Interviewer: The target is a bacterial zinc-binding protein: MANTTPLVYSCSGCSDIAQITNHVAIALDRTGDAEMSCITGVGGNVPGLVKVAKSGRPLIVLDGCPMACCKSCLQERDLEPDVYVRFDELGFKKNKGKDFIPEEADRAVEIVKDIIAKSNLDVS

The starting nanobody, numbered sequentially along its chain, is: QVQLQESGGGLVQAGGSLRLSCAASGTSIKYADLGWYRQAPGKEREFVATIDSYGITNYADSVKGRFTISRDNAKNTVYLQMNSLKPEDTAVYYCAVISILRKLPAYWGQGTQVTVSS

Computed backbone of the complex, before any changes:
């Protein structure tokens, strides 16, 4: 059947937490567990990117904070996450004007890997 | 896109040793689970060993005690140390990145031939 690899979308913000979501999405793409796609294309209603988002593939959505910008972009296209992770709920704190440190990024990747491993995503 | 290139294969006498290397490029293997598989002529590709991102290993029964998988994330490389080689170890050896969700290889290398003479 068609491609069942999950799509992953990360927060586009500049905070350390938002950048950690991006780092995690890239890691999932590089391990072959997801295909990272462009959240700004979904938010901006770019036809090709919206078509990919609506393909029926599982949606992994990574937001940094309660504003839930990544999820909101998808909801504007009548889509809901199949796996939703909000990093502020995982004990990550937003630090204005600072970059994330490697240890935080590593921890975030491992947490999300565990979440997706325990999910019931249909990737047959 | 990760690209995997195996090296270190060759012809070796039974009882001998070889060390295979798999260099990854295009991305870091830091978070990846990695494995070695092999395919003998006329046979299906079979599992040899895996190593997860924490360094936990698993081996096929046929190679336990003789083969050791290891990784060096700084060099972006995974290794297979093969000792006490037997003619039945003759195969093309492939490294792979293993999907967390499917527990199966997602990306493959090109393979390196290992031939064990009696």
């Amino acid at each position: 059947m068609a491609n069942t690899t999950p799509l992953v979308y990360s927060c586009s913000g500049c905070s350390d937490i938002a950048q950690i979501t991006n780092h995690v999405a890239i890691a999932l793409d590089r391990t072959g567990d997801a295909e990272m796609s462009c959240i700004t294309g979904v938010g901006g209603n770019v036809p090709g990117l919206v078509k990919v988002a609506k393909s029926g593939r599982p949606l992994i959505v990574l937001d940094g904070c309660p504003m839930a910008c990544c999820k909101s972009c998808l909801q504007e296209r009548d889509l809901e996450p199949d796996v939703y992770v909000r990093f502020d709920e995982l004990g990550f704190k937003k630090n204005k004007g600072k970059d994330f440190i490697p240890e935080e990024a590593d921890r975030a990747v491992e947490i999300v890997k565990d979440i997706i491993a325990k999910s019931n995503l249909d990737v047959s | 896109q990760v690209q995997l290139q195996e090296s270190g294969g060759g012809l070796v006498q039974a009882g001998g040793s070889l060390r295979l290397s798999c260099a990854a490029s295009g991305t870091s293997i830091k978070y990846a689970d990695l494995g070695w598989y092999r395919q003998a002529p006329g046979k299906e590709r079979e599992f040899v060993a895996t190593i997860d991102s924490y360094g936990i290993t698993n081996y096929a029964d046929s190679v336990k005690g003789r083969f050791t998988i290891s990784r060096d994330n700084a060099k972006n490389t995974v290794y297979l140390q093969m000792n006490s080689l037997k003619p039945e170890d003759t195969a093309v050896y492939y490294c792979a990145v293993i999907s967390i969700l499917r527990k199966l290889p997602a990306y493959w290398g090109q393979g390196t031939q290992v031939t064990v003479s009696s």

Every structure and effect discussed here is a computed prediction rather than a measurement.

How would S99N change the nanobody's interaction with the target?

Designer: It is predicted to strengthen it. In CDR3, S99 hydrogen-bonds to the target's D33, whereas asparagine bonds to the backbone of neighbouring G32, which its longer amide may reach more comfortably. The mutant improves even though binder I100 loses its contact with target A117 and binder L101 its backbone bond to target D33. S99N joins the parent sequence.

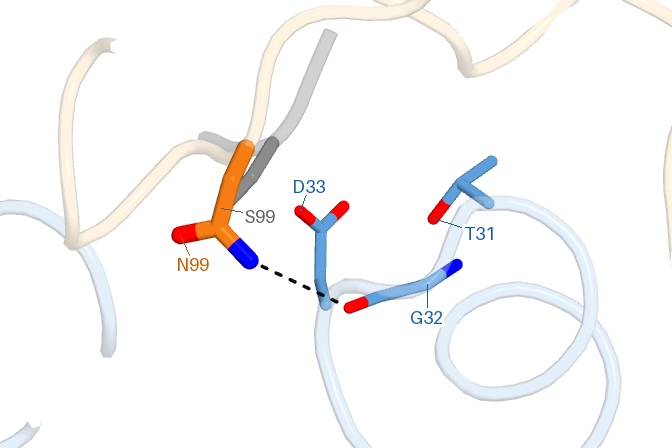
S99N beside target T31, G32 and D33, with the old side chain gray, the new one orange and target residues blue. The close-ups each come from a single predicted structure, whose polar contacts are dashed; only those that persist from model to model count as bonds in the text.

Interviewer: Any binding penalty from following that with N99D?

Designer: Yes, a large predicted penalty. The mutant has no reliable bound arrangement, so the reason is an inference. Aspartate lacks the amide that can donate a hydrogen bond to the target's G32 backbone, and it brings negative charge near the target's D33. N99 stays.

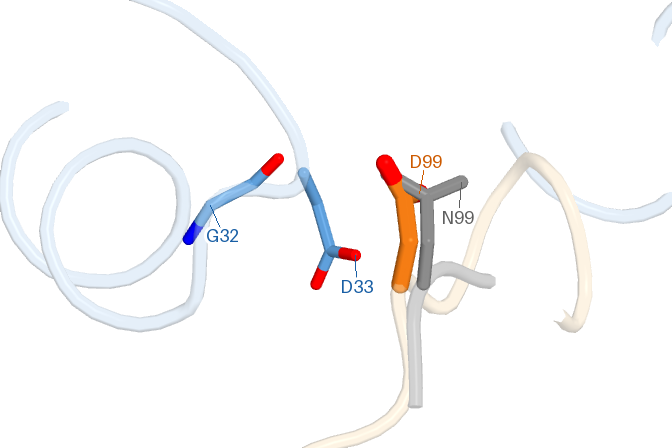
N99D laid onto the parent's pose, with target G32 and D33.

Interviewer: Does Y31R retain, exceed or fall short of the parent sequence's binding?

Designer: It falls far short in the prediction. Y31, in CDR1, hydrogen-bonds to target H23 and D106 and rests against A27, D106 and V109, while its backbone bonds to K113. The arginine mutant cannot be placed with confidence. A flexible, charged chain is probably a poor substitute for the ring on this partly nonpolar surface.

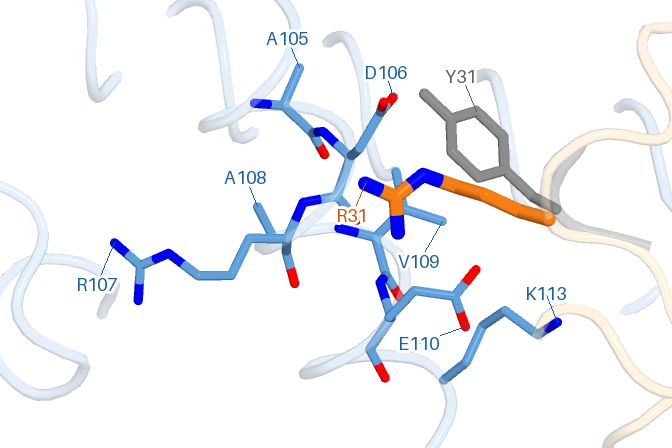
Y31R laid onto the parent's pose, with target residues including D106, V109, E110 and K113.

Interviewer: Would you call L101Y affinity-enhancing, affinity-reducing or neutral?

Designer: Strongly affinity-reducing, as modelled. L101 in CDR3 nestles among the target's nonpolar P6, I116, L121 and V123. With tyrosine, no dependable complex emerges, perhaps because the ring is too bulky for that space.

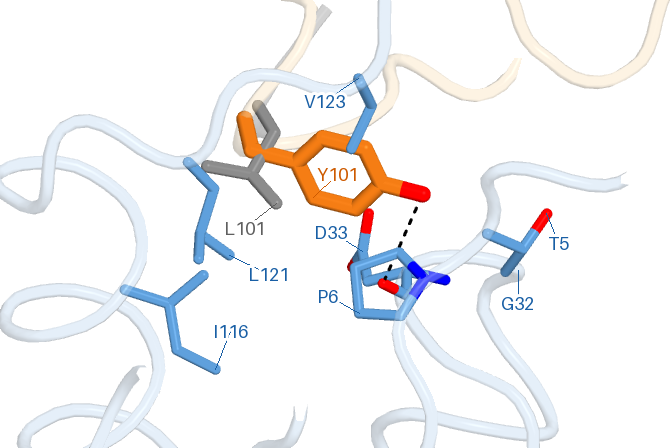
L101Y among target residues including P6, I116, L121 and V123.

Interviewer: True or false: A32V strengthens binding.

Designer: False; predicted binding gets much weaker. The binder's A32 only grazes target T31 and K113, and the valine mutant has no convincing docked position. Such light contacts don't explain the loss, though a branched side chain might crowd the interface or reshape CDR1.

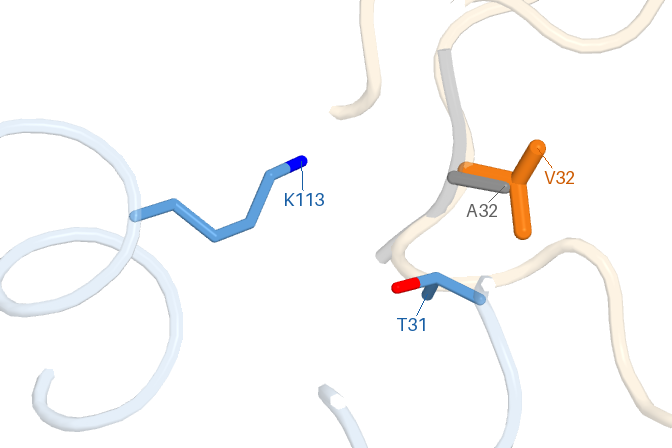
A32V with target T31 and K113.

Interviewer: Gain, loss or no change from L104R?

Designer: A predicted gain. L104 in CDR3 has no consistent contact with the target, but arginine hydrogen-bonds to the backbone of the target's last residue, S124. Its length and polar tip seem to put an idle position to use. The parent sequence now carries S99N+L104R.

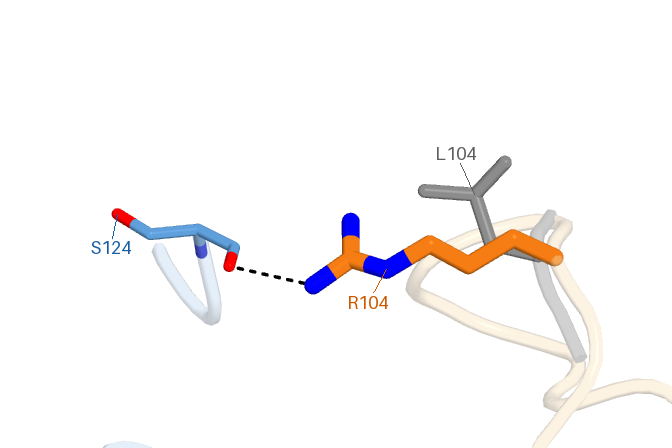
L104R with target S124.

Interviewer: What would R102T do to the interaction?

Designer: It is expected to weaken it. The binder's R102 hydrogen-bonds to target T4 and the V123 backbone, and lies against V123 and S124, so it spans both ends of the target chain. Threonine merely brushes V123 and looks too short to make that bridge.

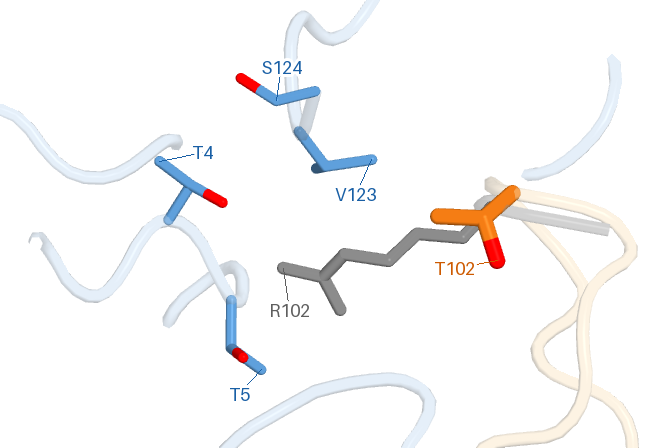
R102T with target T4, T5, V123 and S124.

Interviewer: Does I100Y carry a binding penalty?

Designer: Yes, the prediction shows one. The binder's I100 sits against target D33, K113 and I116. Tyrosine keeps the backbone bond to D33 but packs only against K113. The binder's own D33 and S53 also lose their salt bridge and hydrogen bond to target K113, and binder L101 leaves target P6. The larger ring appears to unsettle its neighbours, and new contacts elsewhere don't compensate.

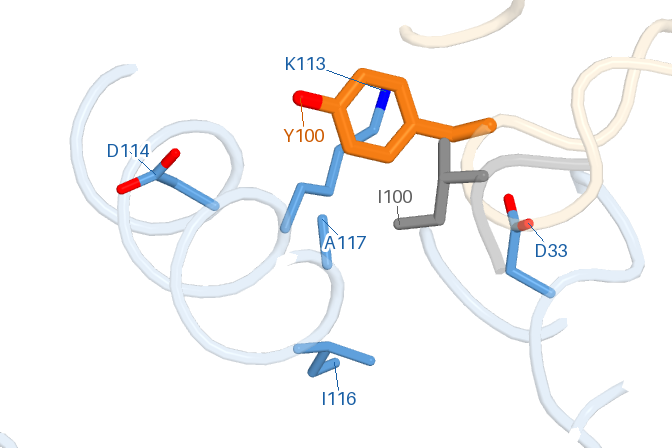
I100Y with target D33, K113, D114, I116 and A117.

Interviewer: Does Y54F match the parent sequence, beat it or fall short?

Designer: It roughly matches its computed binding. Either ring at this CDR2 position leans on target E110, suggesting that the hydroxyl adds little. Binder Y31 picks up packing against target H23 without clear benefit, and the parent sequence keeps Y54.

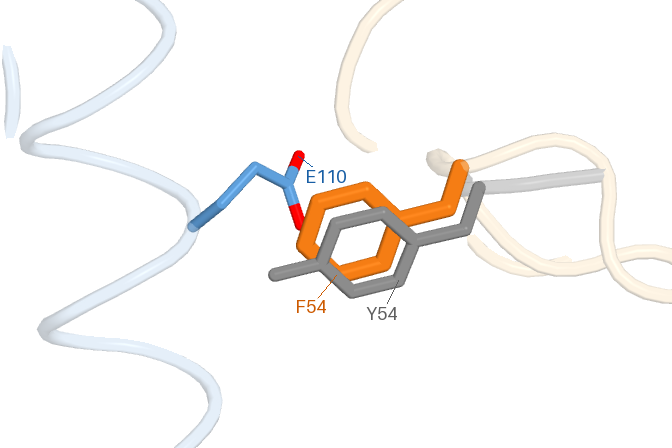
Y54F with target E110.

Interviewer: How would you categorise I98V: enhancing, reducing or neutral?

Designer: Neutral for predicted affinity. Both side chains at this CDR3 position only skim target D33, so trimming a methyl group probably matters little. Binder N99 gains a hydrogen bond to that aspartate, but there is no clear advantage and the change is not kept.

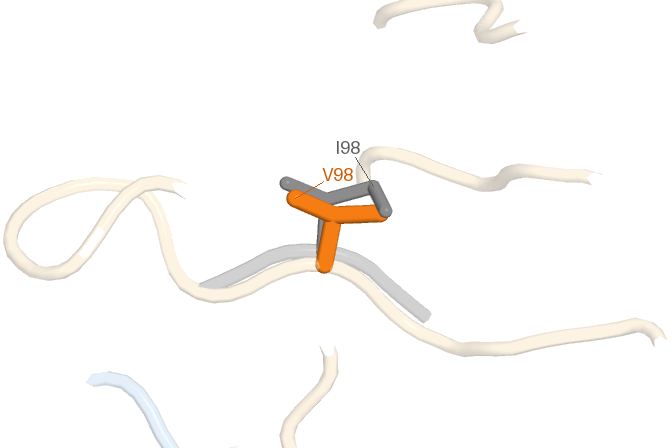
I98V, with no target residue close enough to be drawn.

Interviewer: True or false: T27R improves binding.

Designer: False; modelled binding gets weaker. T27 in CDR1 rests against target R30. Arginine keeps that contact and adds a hydrogen bond to the target's D29 backbone, but it also puts a positive charge close to R30. The repulsion plausibly outweighs the new bond.

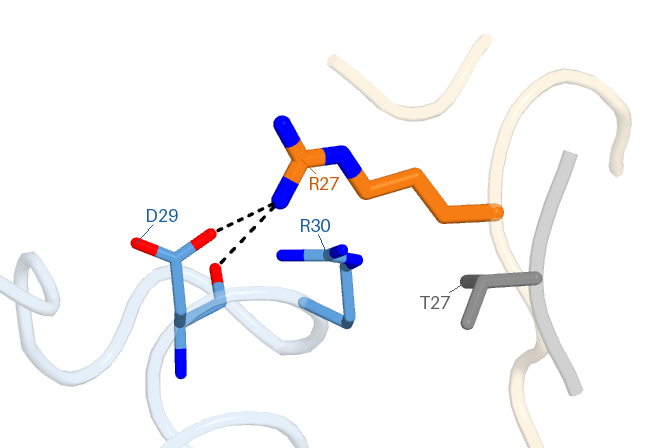
T27R with target D29 and R30.

Interviewer: With R104 now in the parent sequence, is L101Y a gain, a loss or no change?

Designer: A large predicted loss again, this time with contacts to inspect. Tyrosine still touches target P6, I116 and L121, but exchanges V123 for D33 and D122. Binder R102 loses its hold on target V123, and binder N99 its bond to target G32. Making room for the ring seems to disturb the rest of CDR3.

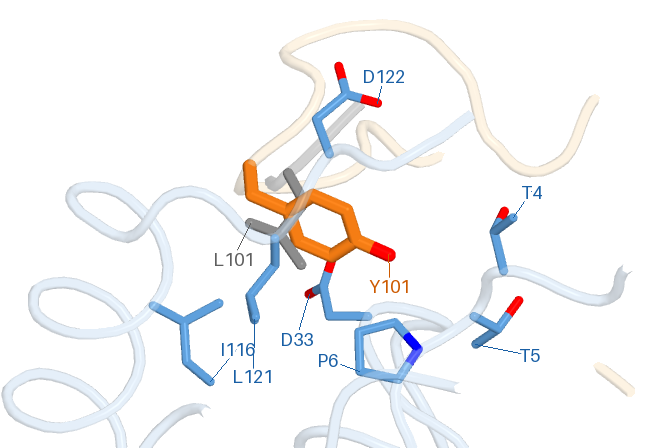
L101Y with target residues including P6, D33, I116, L121 and D122.

Interviewer: How would Y31L affect the interaction?

Designer: It would greatly weaken it, by the prediction. Leucine touches target D106, V109 and E110 and keeps the backbone bond to K113. However, it loses A27 and has no hydroxyl to bond with H23 and D106. Binder S53 also lets go of target K113, and a new backbone bond between binder V2 and target R30 does not make up the difference.

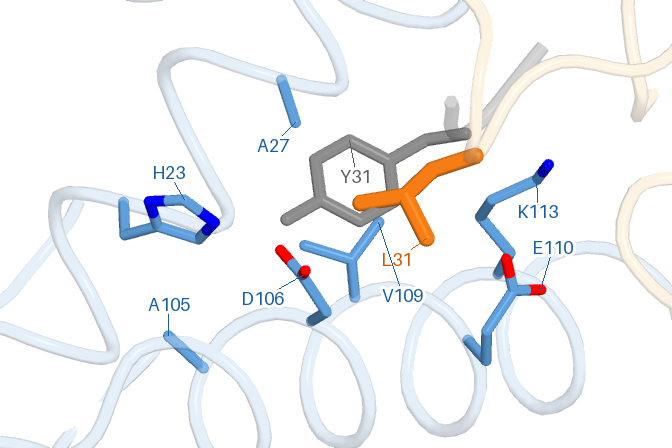
Y31L with target residues including H23, A27, D106, V109 and E110.

Interviewer: Any penalty from Y31I?

Designer: Yes, a computed penalty, though smaller than leucine's. Isoleucine likewise gives up the hydrogen bonds to target H23 and D106, with the same shifts at binder S53 and V2. It does stay against target A27 and V109, and binder Y54 gains a bond to target D114, which may soften the loss. Nonpolar packing alone apparently cannot replace tyrosine.

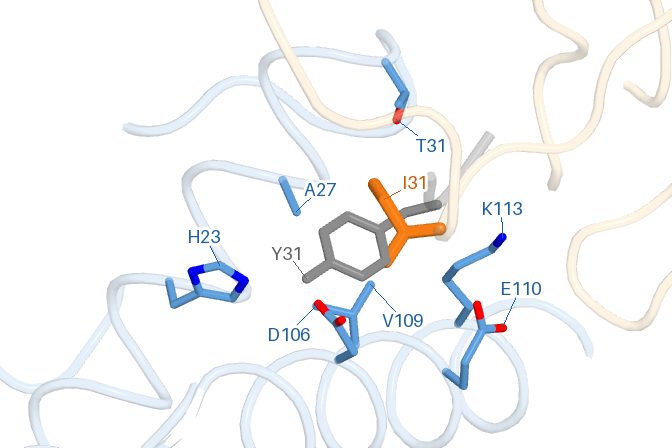
Y31I with target residues including H23, A27, D106, V109 and K113.

Interviewer: Does L101F retain, exceed or fall short of the parent sequence's binding?

Designer: It is predicted to fall far short. No trustworthy placement shows what becomes of leucine's contacts with target P6, I116, L121 and V123. Since phenylalanine has no hydroxyl, the problem it shares with tyrosine is probably the size and rigidity of the ring.

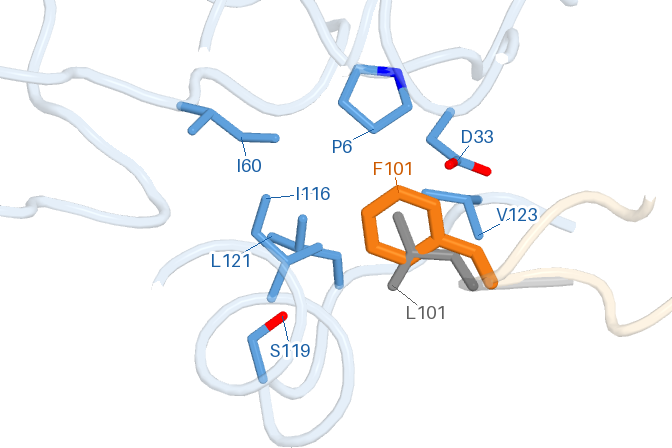
L101F with target residues including P6, I116, L121 and V123.

Interviewer: Is L101M affinity-enhancing, affinity-reducing or neutral?

Designer: Neutral, as modelled. Methionine keeps leucine's contacts with target P6, I116 and V123, and trades L121 for D33. A flexible nonpolar chain seems to fit where rings do not. With no clear gain, L101 stays.

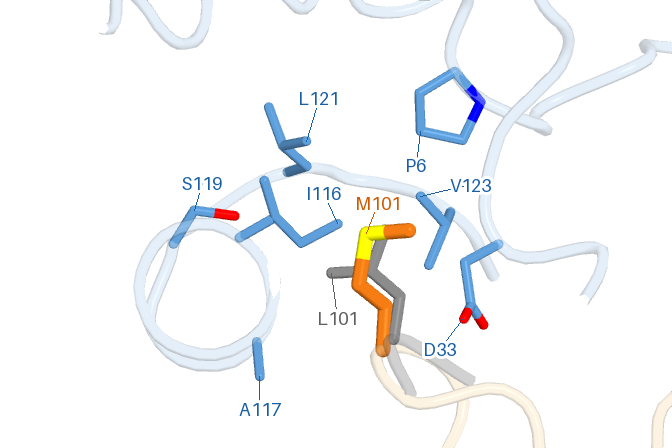
L101M with target residues including P6, D33, I116, L121 and V123.

Interviewer: True or false: Y54K strengthens binding.

Designer: True, predicted binding improves. Lysine lies against target E110 as tyrosine does, and adds a salt bridge to target D114. Its hydrocarbon stem probably stands in for the ring, while its positive tip suits this acidic stretch of helix. The change is kept.

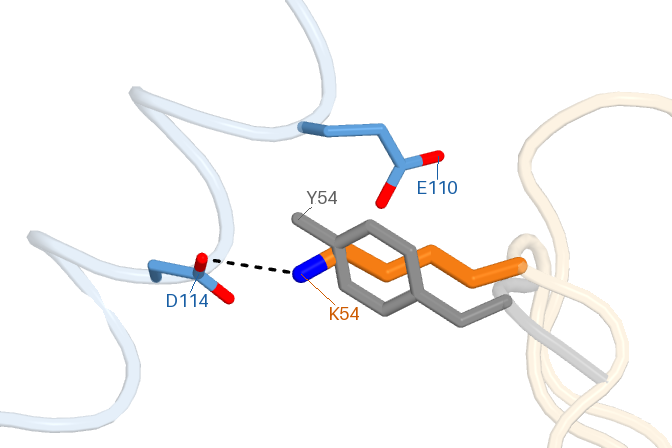
Y54K with target E110 and D114.

Interviewer: Which design comes out best overall?

Designer: S99N+L104R+Y54K, which is predicted to bind far better than the starting nanobody: QVQLQESGGGLVQAGGSLRLSCAASGTSIKYADLGWYRQAPGKEREFVATIDSKGITNYADSVKGRFTISRDNAKNTVYLQMNSLKPEDTAVYYCAVINILRKRPAYWGQGTQVTVSS

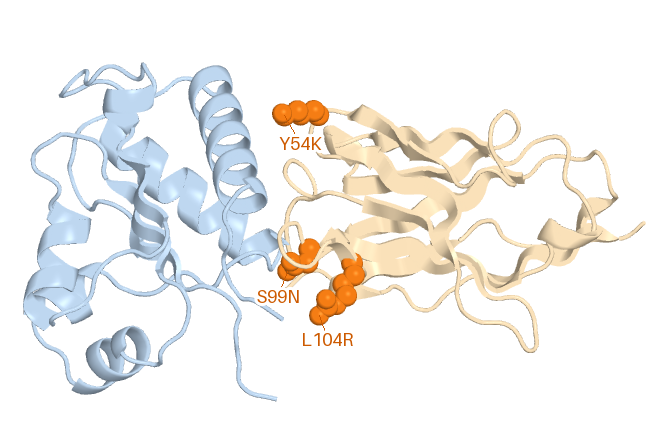
The whole final complex, with the target pale blue, the binder pale orange and side chains that differ from the start as orange spheres.

Interviewer: What does this target want from a binder?

Designer: The predictions favor two closely fitted anchors. One is tyrosine at binder position 31, combining packing against target A27 and V109 with hydrogen bonds to H23 and D106. The other is leucine or methionine at 101, in the nonpolar patch around target P6, I116 and V123, with the binder's I100 alongside.

Around these, they favor polar side chains that reach a partner on the target: asparagine at 99 for the G32 backbone, arginines at 102 and 104 for the chain ends, and lysine at 54 for D114. The binder's K30 also pairs with target D106, and its D33 and S53 with target K113, though no mutant tests these directly. Position 98 accepts isoleucine or valine.

They disfavor aromatic rings at binder positions 100 and 101, arginine or aliphatic replacements at 31, valine for the small alanine at 32, and shortening 102 to threonine. They also argue against setting like charges together, as with aspartate at 99 near target D33 or arginine at 27 beside target R30.